# Fitting a minibinder to the greasy helices of a DUF1878 protein

A row of leucines and isoleucines offers a binder plenty of nonpolar surface to bury, but few groups that can hold a partner in register. At this site on a DUF1878 domain-containing protein from an unclassified Bacillus, such residues run along helices, interspersed with glutamates, a lysine and an asparagine. The chemical problem is to cover the greasy parts while accommodating the polar groups among them.

The target sequence, which may be one domain of the protein: MGNLENEIETLKYHNQLLLNIIKNPKASLDFLYVEKNITLAEAKRVKQICEKLNKQYQIEKAEGYMNFQPLLGQLKRELNPKLSLKEFMEACMTQGEFISLMSALSKSQ

The starting design, an 89-residue helical minibinder: MEEEEERILRELLRQQRVILRLLKPRSPRFREVEEEAAETYSPEEIEREEEEILQERLERLISILEMHIEVAERMLRELREARRRRRRR

Predicted complex (target, then binder):
């Protein structure tokens, strides 16, 4: 019962992502989520993690920090294990999600 | 409760099939004679490379969507079988 409802919700979510991909071929994050079978709940959690890191990134950037390795390490530890860090960051930048954060973290690699 | 879940699944399947119909005409691999037609496209080289990347992603999307359709069809069959068993008892 609950498992079936979760699978239906995931299929509904993925149908929405597929429609967005048709309208926007650069929707690389949506494509990654469909490919890796990311649920809506998992996607919301990833967004929450990135929002938290982005807030901290903006604070550190304003204070003149130039090294963001600790934030990159935190993303690596907290990111959903279904997602490769490299693929996720590239997909975010391509789709226009958290571009400033992901670009800065990518340079820290 | 079962009737609502079945209704939702049937609507999902309808949407998936519409999406599949929208995707397949864009992919030359589902039109076996289109290899020569692809060579008649003469856009700028940059646009050609971007189109090739999109075609590869399109083929993967079609494959994924076909798998999702199979999952939805299986779930629908399971719901209908469970309803039949309950009615017979």
């Amino acid at each position: 019962m609950g498992n079936l409802e979760n699978e239906i919700e995931t299929l509904k979510y993925h149908n929405q992502l597929l429609l967005n991909i048709i309208k926007n071929p650069k929707a690389s994050l949506d494509f990654l989520y469909v490919e890796k079978n990311i649920t809506l709940a998992e996607a919301k959690r990833v967004k929450q993690i990135c929002e938290k890191l982005n807030k901290q990134y903006q604070i550190e950037k304003a204070e003149g920090y130039m090294n963001f390795q600790p934030l990159l390490g935190q993303l690596k530890r907290e990111l959903n294990p279904k997602l490769s860090l490299k693929e996720f960051m590239e997909a975010c930048m391509t789709q226009g999600e958290f571009i400033s954060l992901m670009s800065a973290l990518s340079k820290s690699q | 409760m079962e009737e609502e879940e079945e209704r939702i699944l049937r609507e999902l399947l309808r949407q998936q099939r519409v999406i599949l119909r929208l995707l397949k005409p864009r992919s030359p691999r589902f039109r076996e004679v289109e290899e020569e037609a692809a060579e008649t496209y003469s856009p700028e080289e940059i646009e050609r490379e971007e189109e090739e990347i999109l075609q590869e992603r399109l083929e993967r999307l079609i494959s994924i969507l076909e798998m999702h359709i199979e999952v939805a069809e299986r779930m629908l069959r399971e719901l209908r079988e469970a309803r039949r068993r309950r009615r017979r008892r």

Every structure here, and every gain, loss or tie in binding, is a computational estimate rather than a measurement. Each trial makes its swaps in the best design so far and is compared with that design.

## 1. M75E

M75E is evaluated for its effect on binding, and the predicted call is strongly unfavorable. The binder's M75, in helix 2, lies against the target's L4 and E7. With glutamate there, the model cannot place the binder reliably. The likely trouble is that a flexible, greasy side chain gives way to a negative charge beside a leucine and another acid. M75 stays.

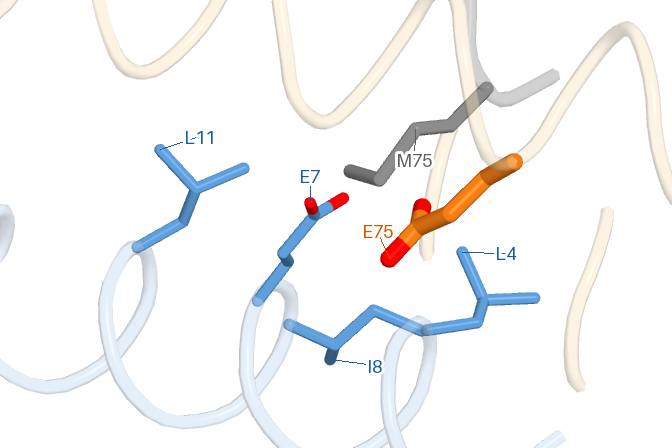
M75E laid onto the earlier design's pose near the target's L4, E7, I8 and L11, with the old side chain gray, the new one orange and target residues blue. Here and below, any dashes link polar atoms that lie close in one sampled model; the text follows the consensus of the predictions, so the two can differ.

## 2. E5D

The predicted affinity class for E5D is unaltered. The binder's E5, in helix 1, sits near the target's own E5, a pairing of like charges. Aspartate is shorter and touches the target's I8, but it remains close to that glutamate, so any repulsion probably persists. The swap is not kept.

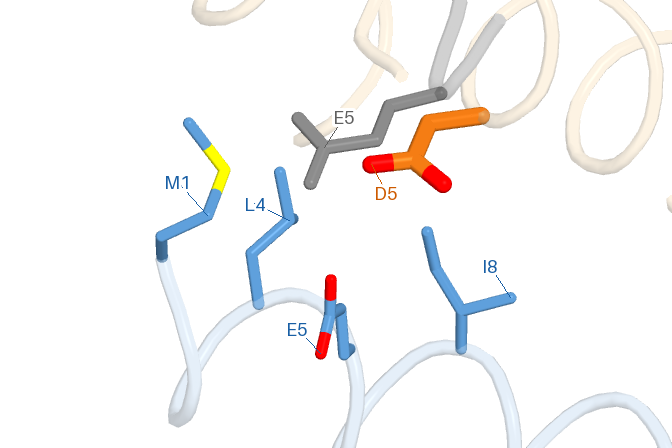
E5D beside the target's M1, L4, E5 and I8.

## 3. I64H

Following I64H, the binder is expected to hold the target far less tightly. Its I64, in helix 2, rests against the target's E35, and the histidine variant has no dependable docked structure. Histidine can pair with an acid in principle, but a flat, polar ring may be a poor substitute for a compact hydrocarbon in this space. I64 is retained.

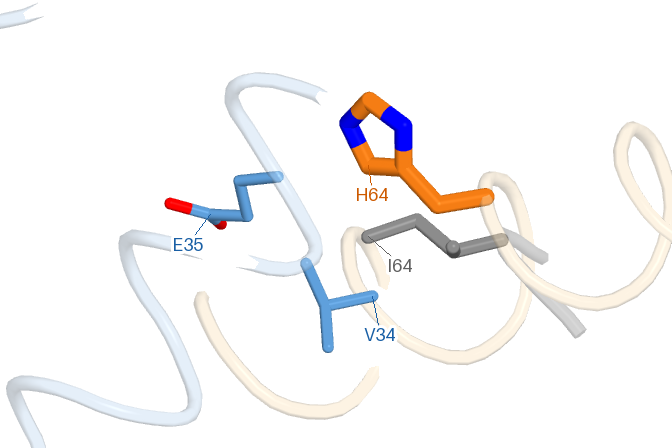
I64H with the target's V34 and E35.

## 4. E2L and V71H

E2L and V71H are assessed together, and the computed call on binding is favorable. Binder position 2, at the start of helix 1, makes no lasting contact as either residue. In helix 2, V71 also lacks a partner, whereas H71 forms a hydrogen bond to the target's E7. Elsewhere, the backbone of the binder's L12 gains a hydrogen bond to the target's N15, while the binder's L9 and L12 lose touch with the target's I8 and L11, respectively.

Histidine donating to a carboxylate is a plausible source of the gain, though neither swap is tested alone. Both are carried forward in the new best design so far.

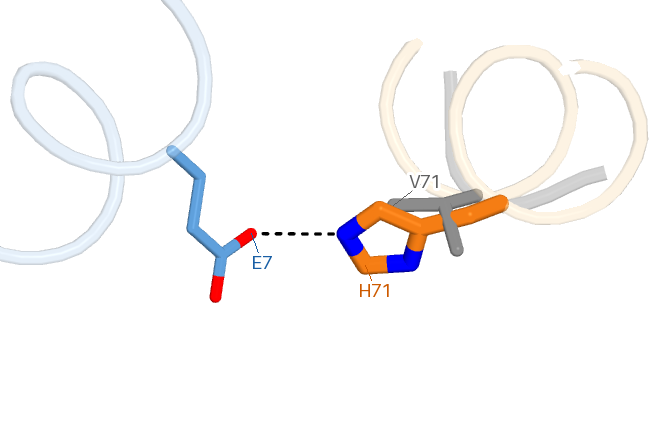
V71H next to the target's E7.

## 5. L61N

For L61N, the modelled affinity class is severely compromised. The binder's L61, in helix 2, nestles among the target's L18, I21 and F31, and with asparagine no credible complex emerges. The two side chains are similar in size, which suggests that polarity is the problem: an amide gives up water to enter this patch and finds no side chain to bond with. L61 remains.

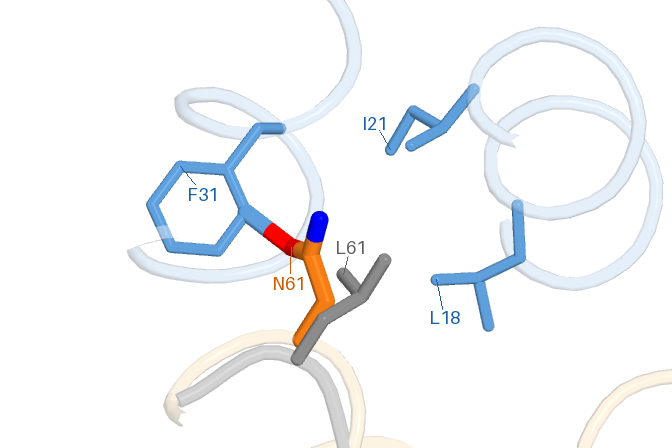
L61N among the target's L18, I21 and F31.

## 6. E5M and R57W

With E5M and R57W, the binder is predicted to bind less tightly. Methionine at binder position 5 removes the like-charge pairing and spreads over the target's M1, L4, E5 and I8. In helix 2, tryptophan keeps R57's contact with the target's F31 and adds I21, but gives up a hydrogen bond to the target's S28.

Both swaps add nonpolar contact locally, yet the binder's I19 leaves the target's N15 and L18, and its L22 leaves the target's I22. The extra bulk may shift how helix 1 sits, though the blame cannot be assigned to either swap. The pair is dropped.

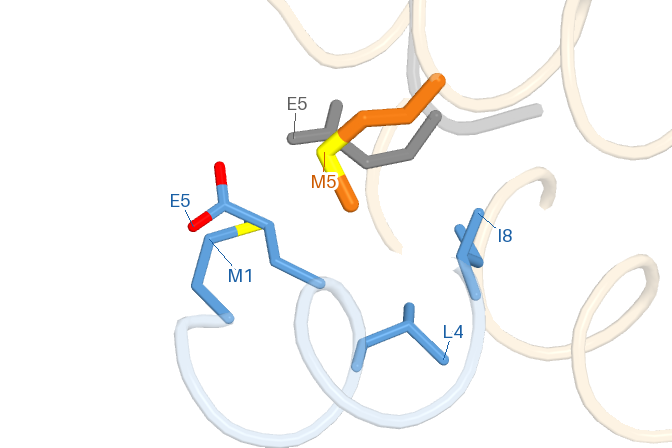
E5M with the target's M1, L4, E5 and I8.

## 7. R26W and M75V

When R26W and M75V are evaluated together, the predicted effect on binding is unfavorable. The binder's R26, in helix 1, touches the target's I22 and hydrogen-bonds to its backbone, while tryptophan makes no lasting contact. V75 keeps the target's E7 and L11, which M75 touches in this model, and adds I8. The binder's I19 again slips off the target's N15 and L18.

Losing arginine's anchor could be costly, as could putting valine, a poorer helix former, in place of methionine. This trial cannot separate the two, and neither is kept.

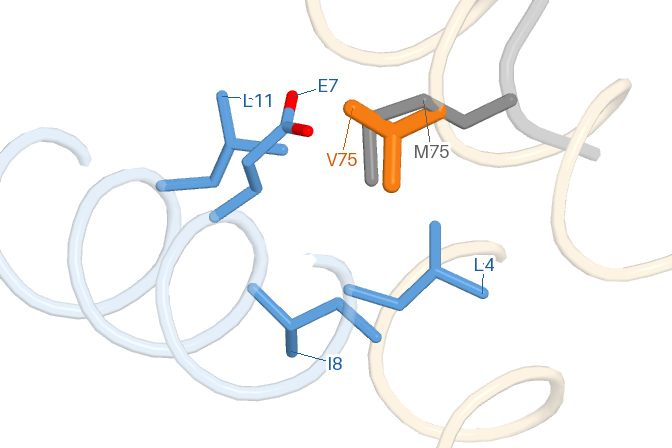
M75V near the target's L4, E7, I8 and L11.

## 8. R60A and H68F

The computed affinity class for R60A with H68F, both in helix 2, is unaltered. The binder's R60 forms a salt bridge with the target's E35 and leans on F31, whereas alanine only grazes F31. H68 just brushes the target's H14 and V34, but phenylalanine settles against both, along with L11 and L18. A gain at one position could offset a loss at the other, or both could matter little. The best design so far stands.

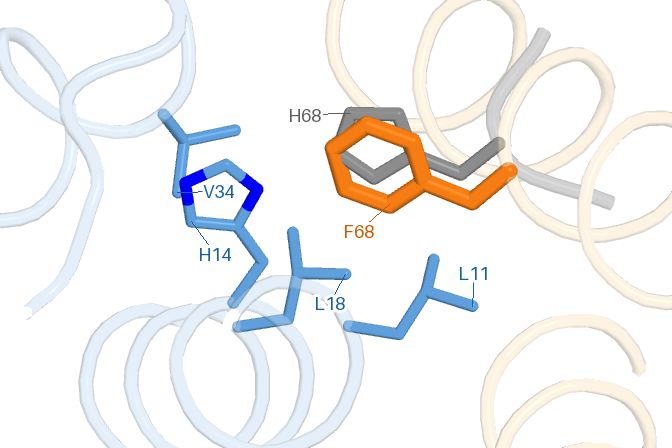
H68F among the target's L11, H14, L18 and V34.

## 9. L23D

After L23D, the binder is expected to bind much more weakly. Its L23, in helix 1, meets the target's I22, and the aspartate variant yields no trustworthy binding geometry. A short, charged side chain cannot cover an isoleucine as leucine does, and it is costly to pull out of water, which probably explains the size of the drop. L23 stays.

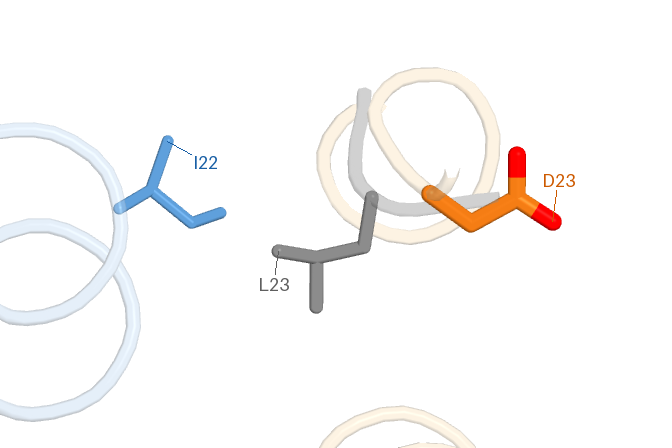
L23D beside the target's I22.

## 10. E5D

E5D is evaluated again, now in the design carrying L2 and H71, and the predicted call on binding is neutral. Both acids touch the target's I8 and sit near its E5. The binder's R26 loses its hydrogen bond to the backbone of the target's I22 at no evident cost. Shortening the side chain leaves the charge pairing as it was, and glutamate is retained.

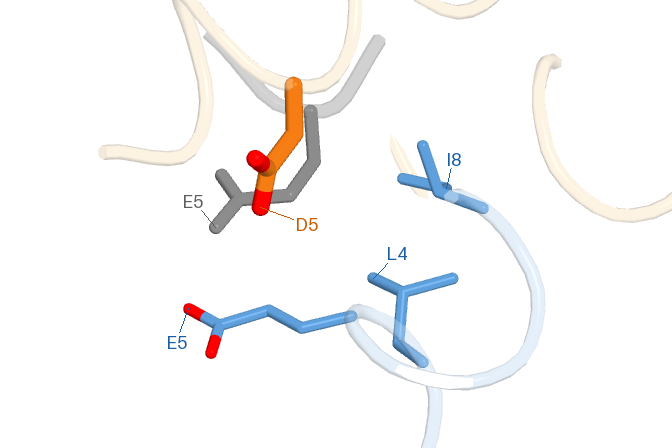
E5D near the target's L4, E5 and I8.

## 11. A72D and L79I

The predicted affinity class for A72D with L79I is heavily compromised. Both lie in the binder's helix 2. A72 only skims the target's L11, while aspartate presses a charge against it. L79 touches the target's L4, but isoleucine, which branches closer to the backbone, loses that contact. A charge against leucine and a lost nonpolar contact are both plausible causes, and neither is isolated. Both swaps are discarded.

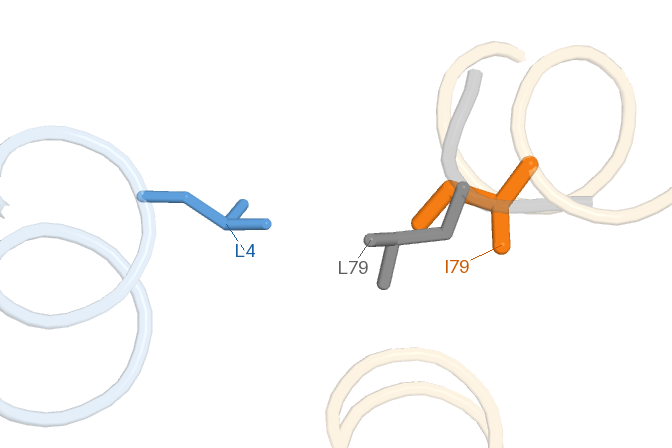
L79I with the target's L4.

## 12. I8Q

Following I8Q, the binder is predicted to hold the target more tightly. Binder position 8, in helix 1, only grazes the target's I8 before and after. The binder's L12 regains the target's L11, while its backbone and the binder's Q15 both lose hydrogen bonds to the target's N15.

These contacts do not explain the gain. Glutamine may simply suit a helical position at the edge of the interface. Q8 joins the best design so far.

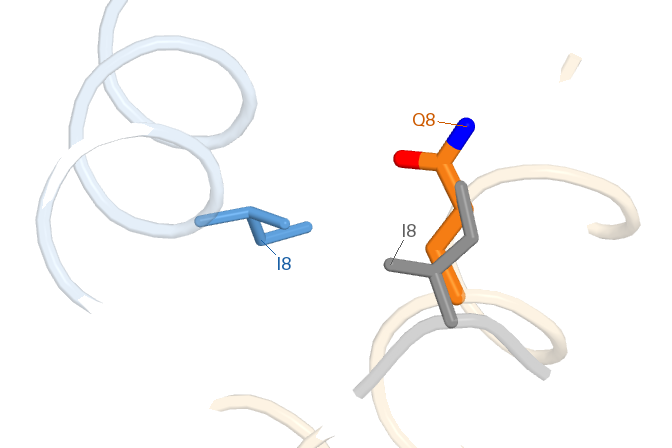
The binder's I8Q swap beside the target's I8.

## 13. R57N

R57N is assessed for its effect on binding, and the computed call is neutral. In this model the binder's R57 touches the target's F31 and hydrogen-bonds to the backbone of its P25. Asparagine keeps the F31 contact without that bond, and the binder's R26 also loses its backbone hydrogen bond. Such exposed bonds may be worth little because water can replace them. R57 remains.

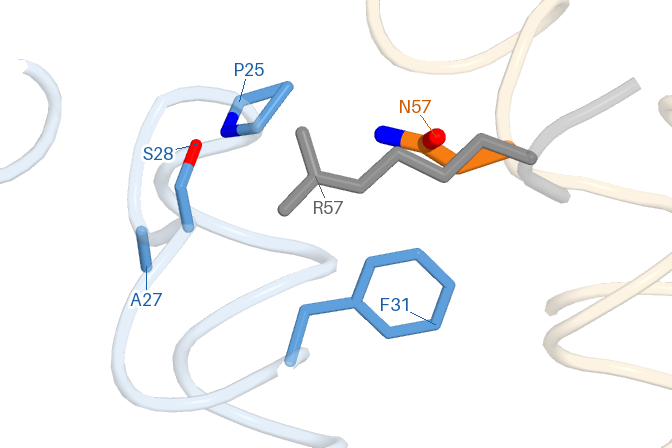
R57N near the target's P25, A27, S28 and F31.

## 14. V18E

For V18E, the modelled affinity class is unaltered. Binder position 18, in helix 1, has no lasting contact with the target as valine or glutamate. A new charge is presumably tolerated because it does not have to be buried against the target. The swap is not adopted.

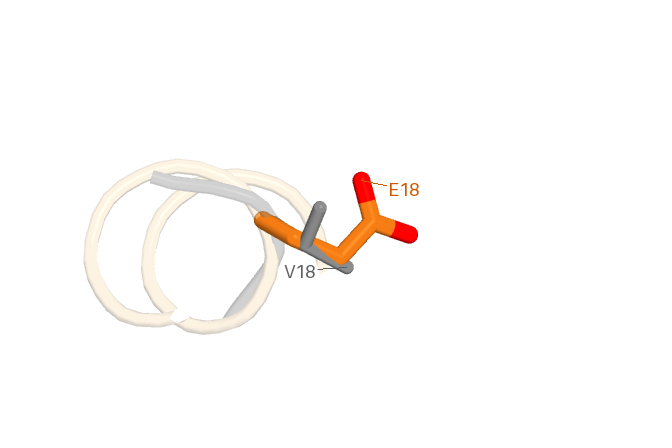
V18E, with no target residue close enough to draw.

## 15. L58Y

With L58Y, the binder is expected to bind more tightly. Its L58, in helix 2, has no steady partner on the target, while the longer tyrosine just reaches the target's I21. Meanwhile, the binder's R26 loses its backbone hydrogen bond and its I64 moves off the target's E35.

The ring may extend the nonpolar cover around the binder's L61, although so light a touch is an incomplete explanation. Y58 is carried into the new best design so far.

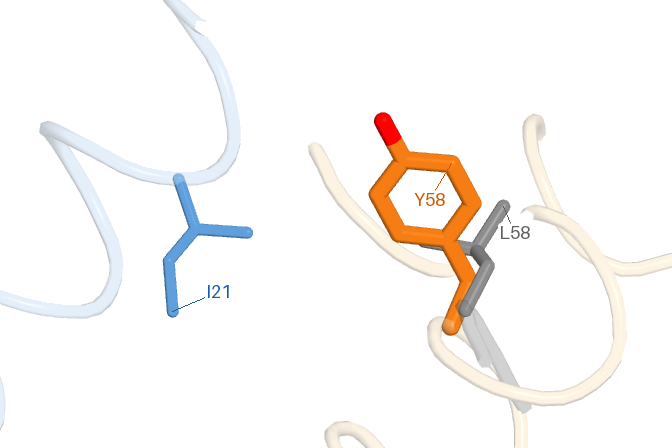
L58Y beside the target's I21.

## 16. E11D

E11D is evaluated for binding, and the predicted call is neutral. Neither acid at binder position 11, in helix 1, engages the target for long. The swap preserves the charge and trims a side chain that the interface does not seem to use. E11 stays.

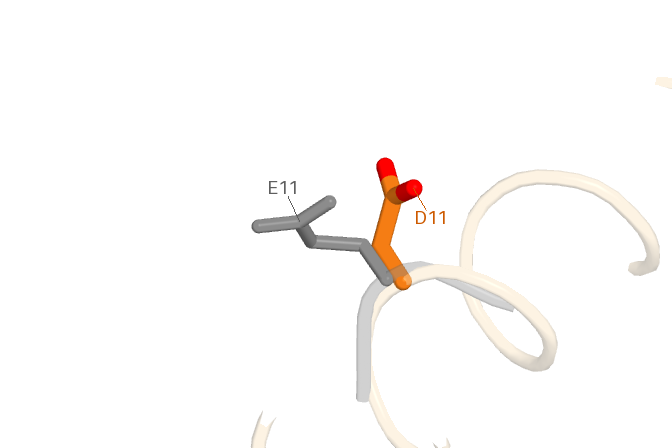
E11D, with no target residue near enough to show.

## 17. R60L

The computed affinity class for R60L is unaltered. Leucine keeps the binder in contact with the target's F31 and lies against E35, but it cannot make arginine's salt bridge. The binder's R57 also loses its hydrogen bond to the target's P25 backbone. Together with trial 8, this suggests that the salt bridge is dispensable. R60 is retained, since leucine offers no clear gain.

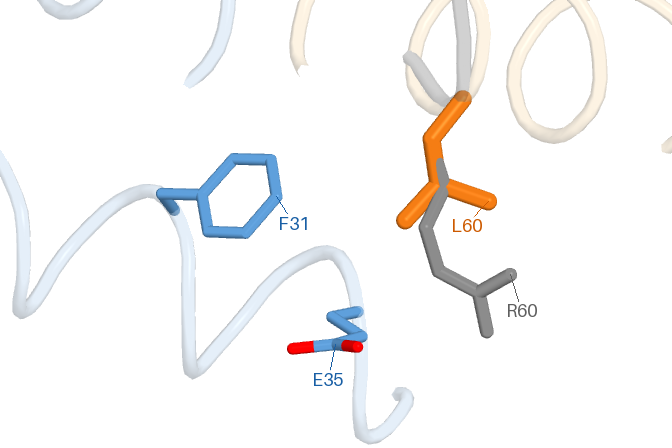
R60L with the target's F31 and E35.

## 18. Q8H and L9V

Following Q8H and L9V, both in helix 1, the binder is predicted to bind about as tightly as the best design so far. Its Q8 brushes the target's I8 and K12, and histidine brushes only I8. Valine at binder position 9 keeps leucine's contact with the target's I8. In helix 2, H71 now lies against the target's E7, while M75 trades E7 for I8. The modest changes seem to leave the fit about as good, and neither swap is kept.

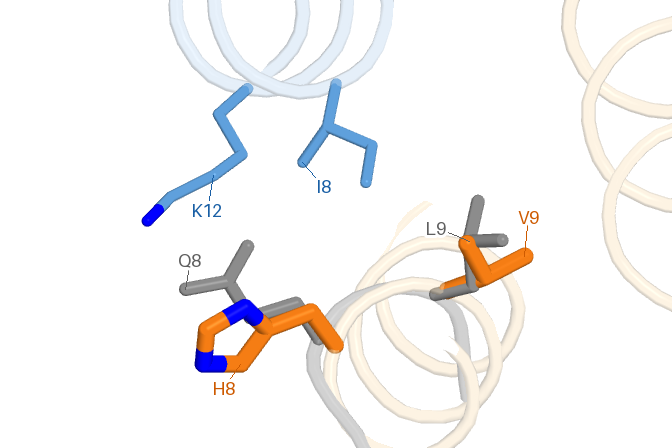
L9V and Q8H near the target's I8 and K12.

## What this target wants from a binder

The best design overall comes from trial 15 and carries E2L, I8Q, L58Y and V71H. It is predicted to bind far better than the start, with a confidently modelled interface.

Its sequence: MLEEEERQLRELLRQQRVILRLLKPRSPRFREVEEEAAETYSPEEIEREEEEILQERYERLISILEMHIEHAERMLRELREARRRRRRR

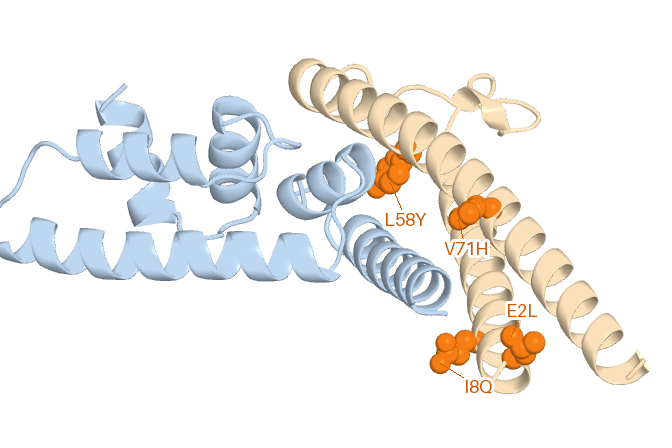
The final complex, with the target pale blue, the binder pale orange and the side chains that differ from the start shown as orange spheres.

The predictions favor a nonpolar strip on each binder helix. In helix 1, L9 meets the target's I8, L12 meets L11 and K12, I19 covers N15, L18 and L19, and both L22 and L23 meet I22. In helix 2, L61 sits among the target's L18, I21 and F31, I64 meets V34, and M75 and L79 cover L4. The evidence for needing a greasy side chain is strongest at binder positions 23, 61, 64 and 75, where each polar or charged swap causes a large predicted loss.

Polar groups appear to fit where they have a partner or lie at the edge. The binder's Q15 bonds to the target's N15, and H71, introduced together with L2, bonds to its E7. The predictions also favor glutamine over isoleucine at binder position 8 and tyrosine over leucine at 58, though the contacts say little about why. Positions 11 and 18 accept acids, 57 accepts asparagine and 60 can do without its salt bridge.

Above all, the predictions argue against placing a charge or an unpartnered polar group on the target's leucines and isoleucines. They also caution against adding bulk just to gain contact, since a design that touches more of the target in one place can lose its fit in another.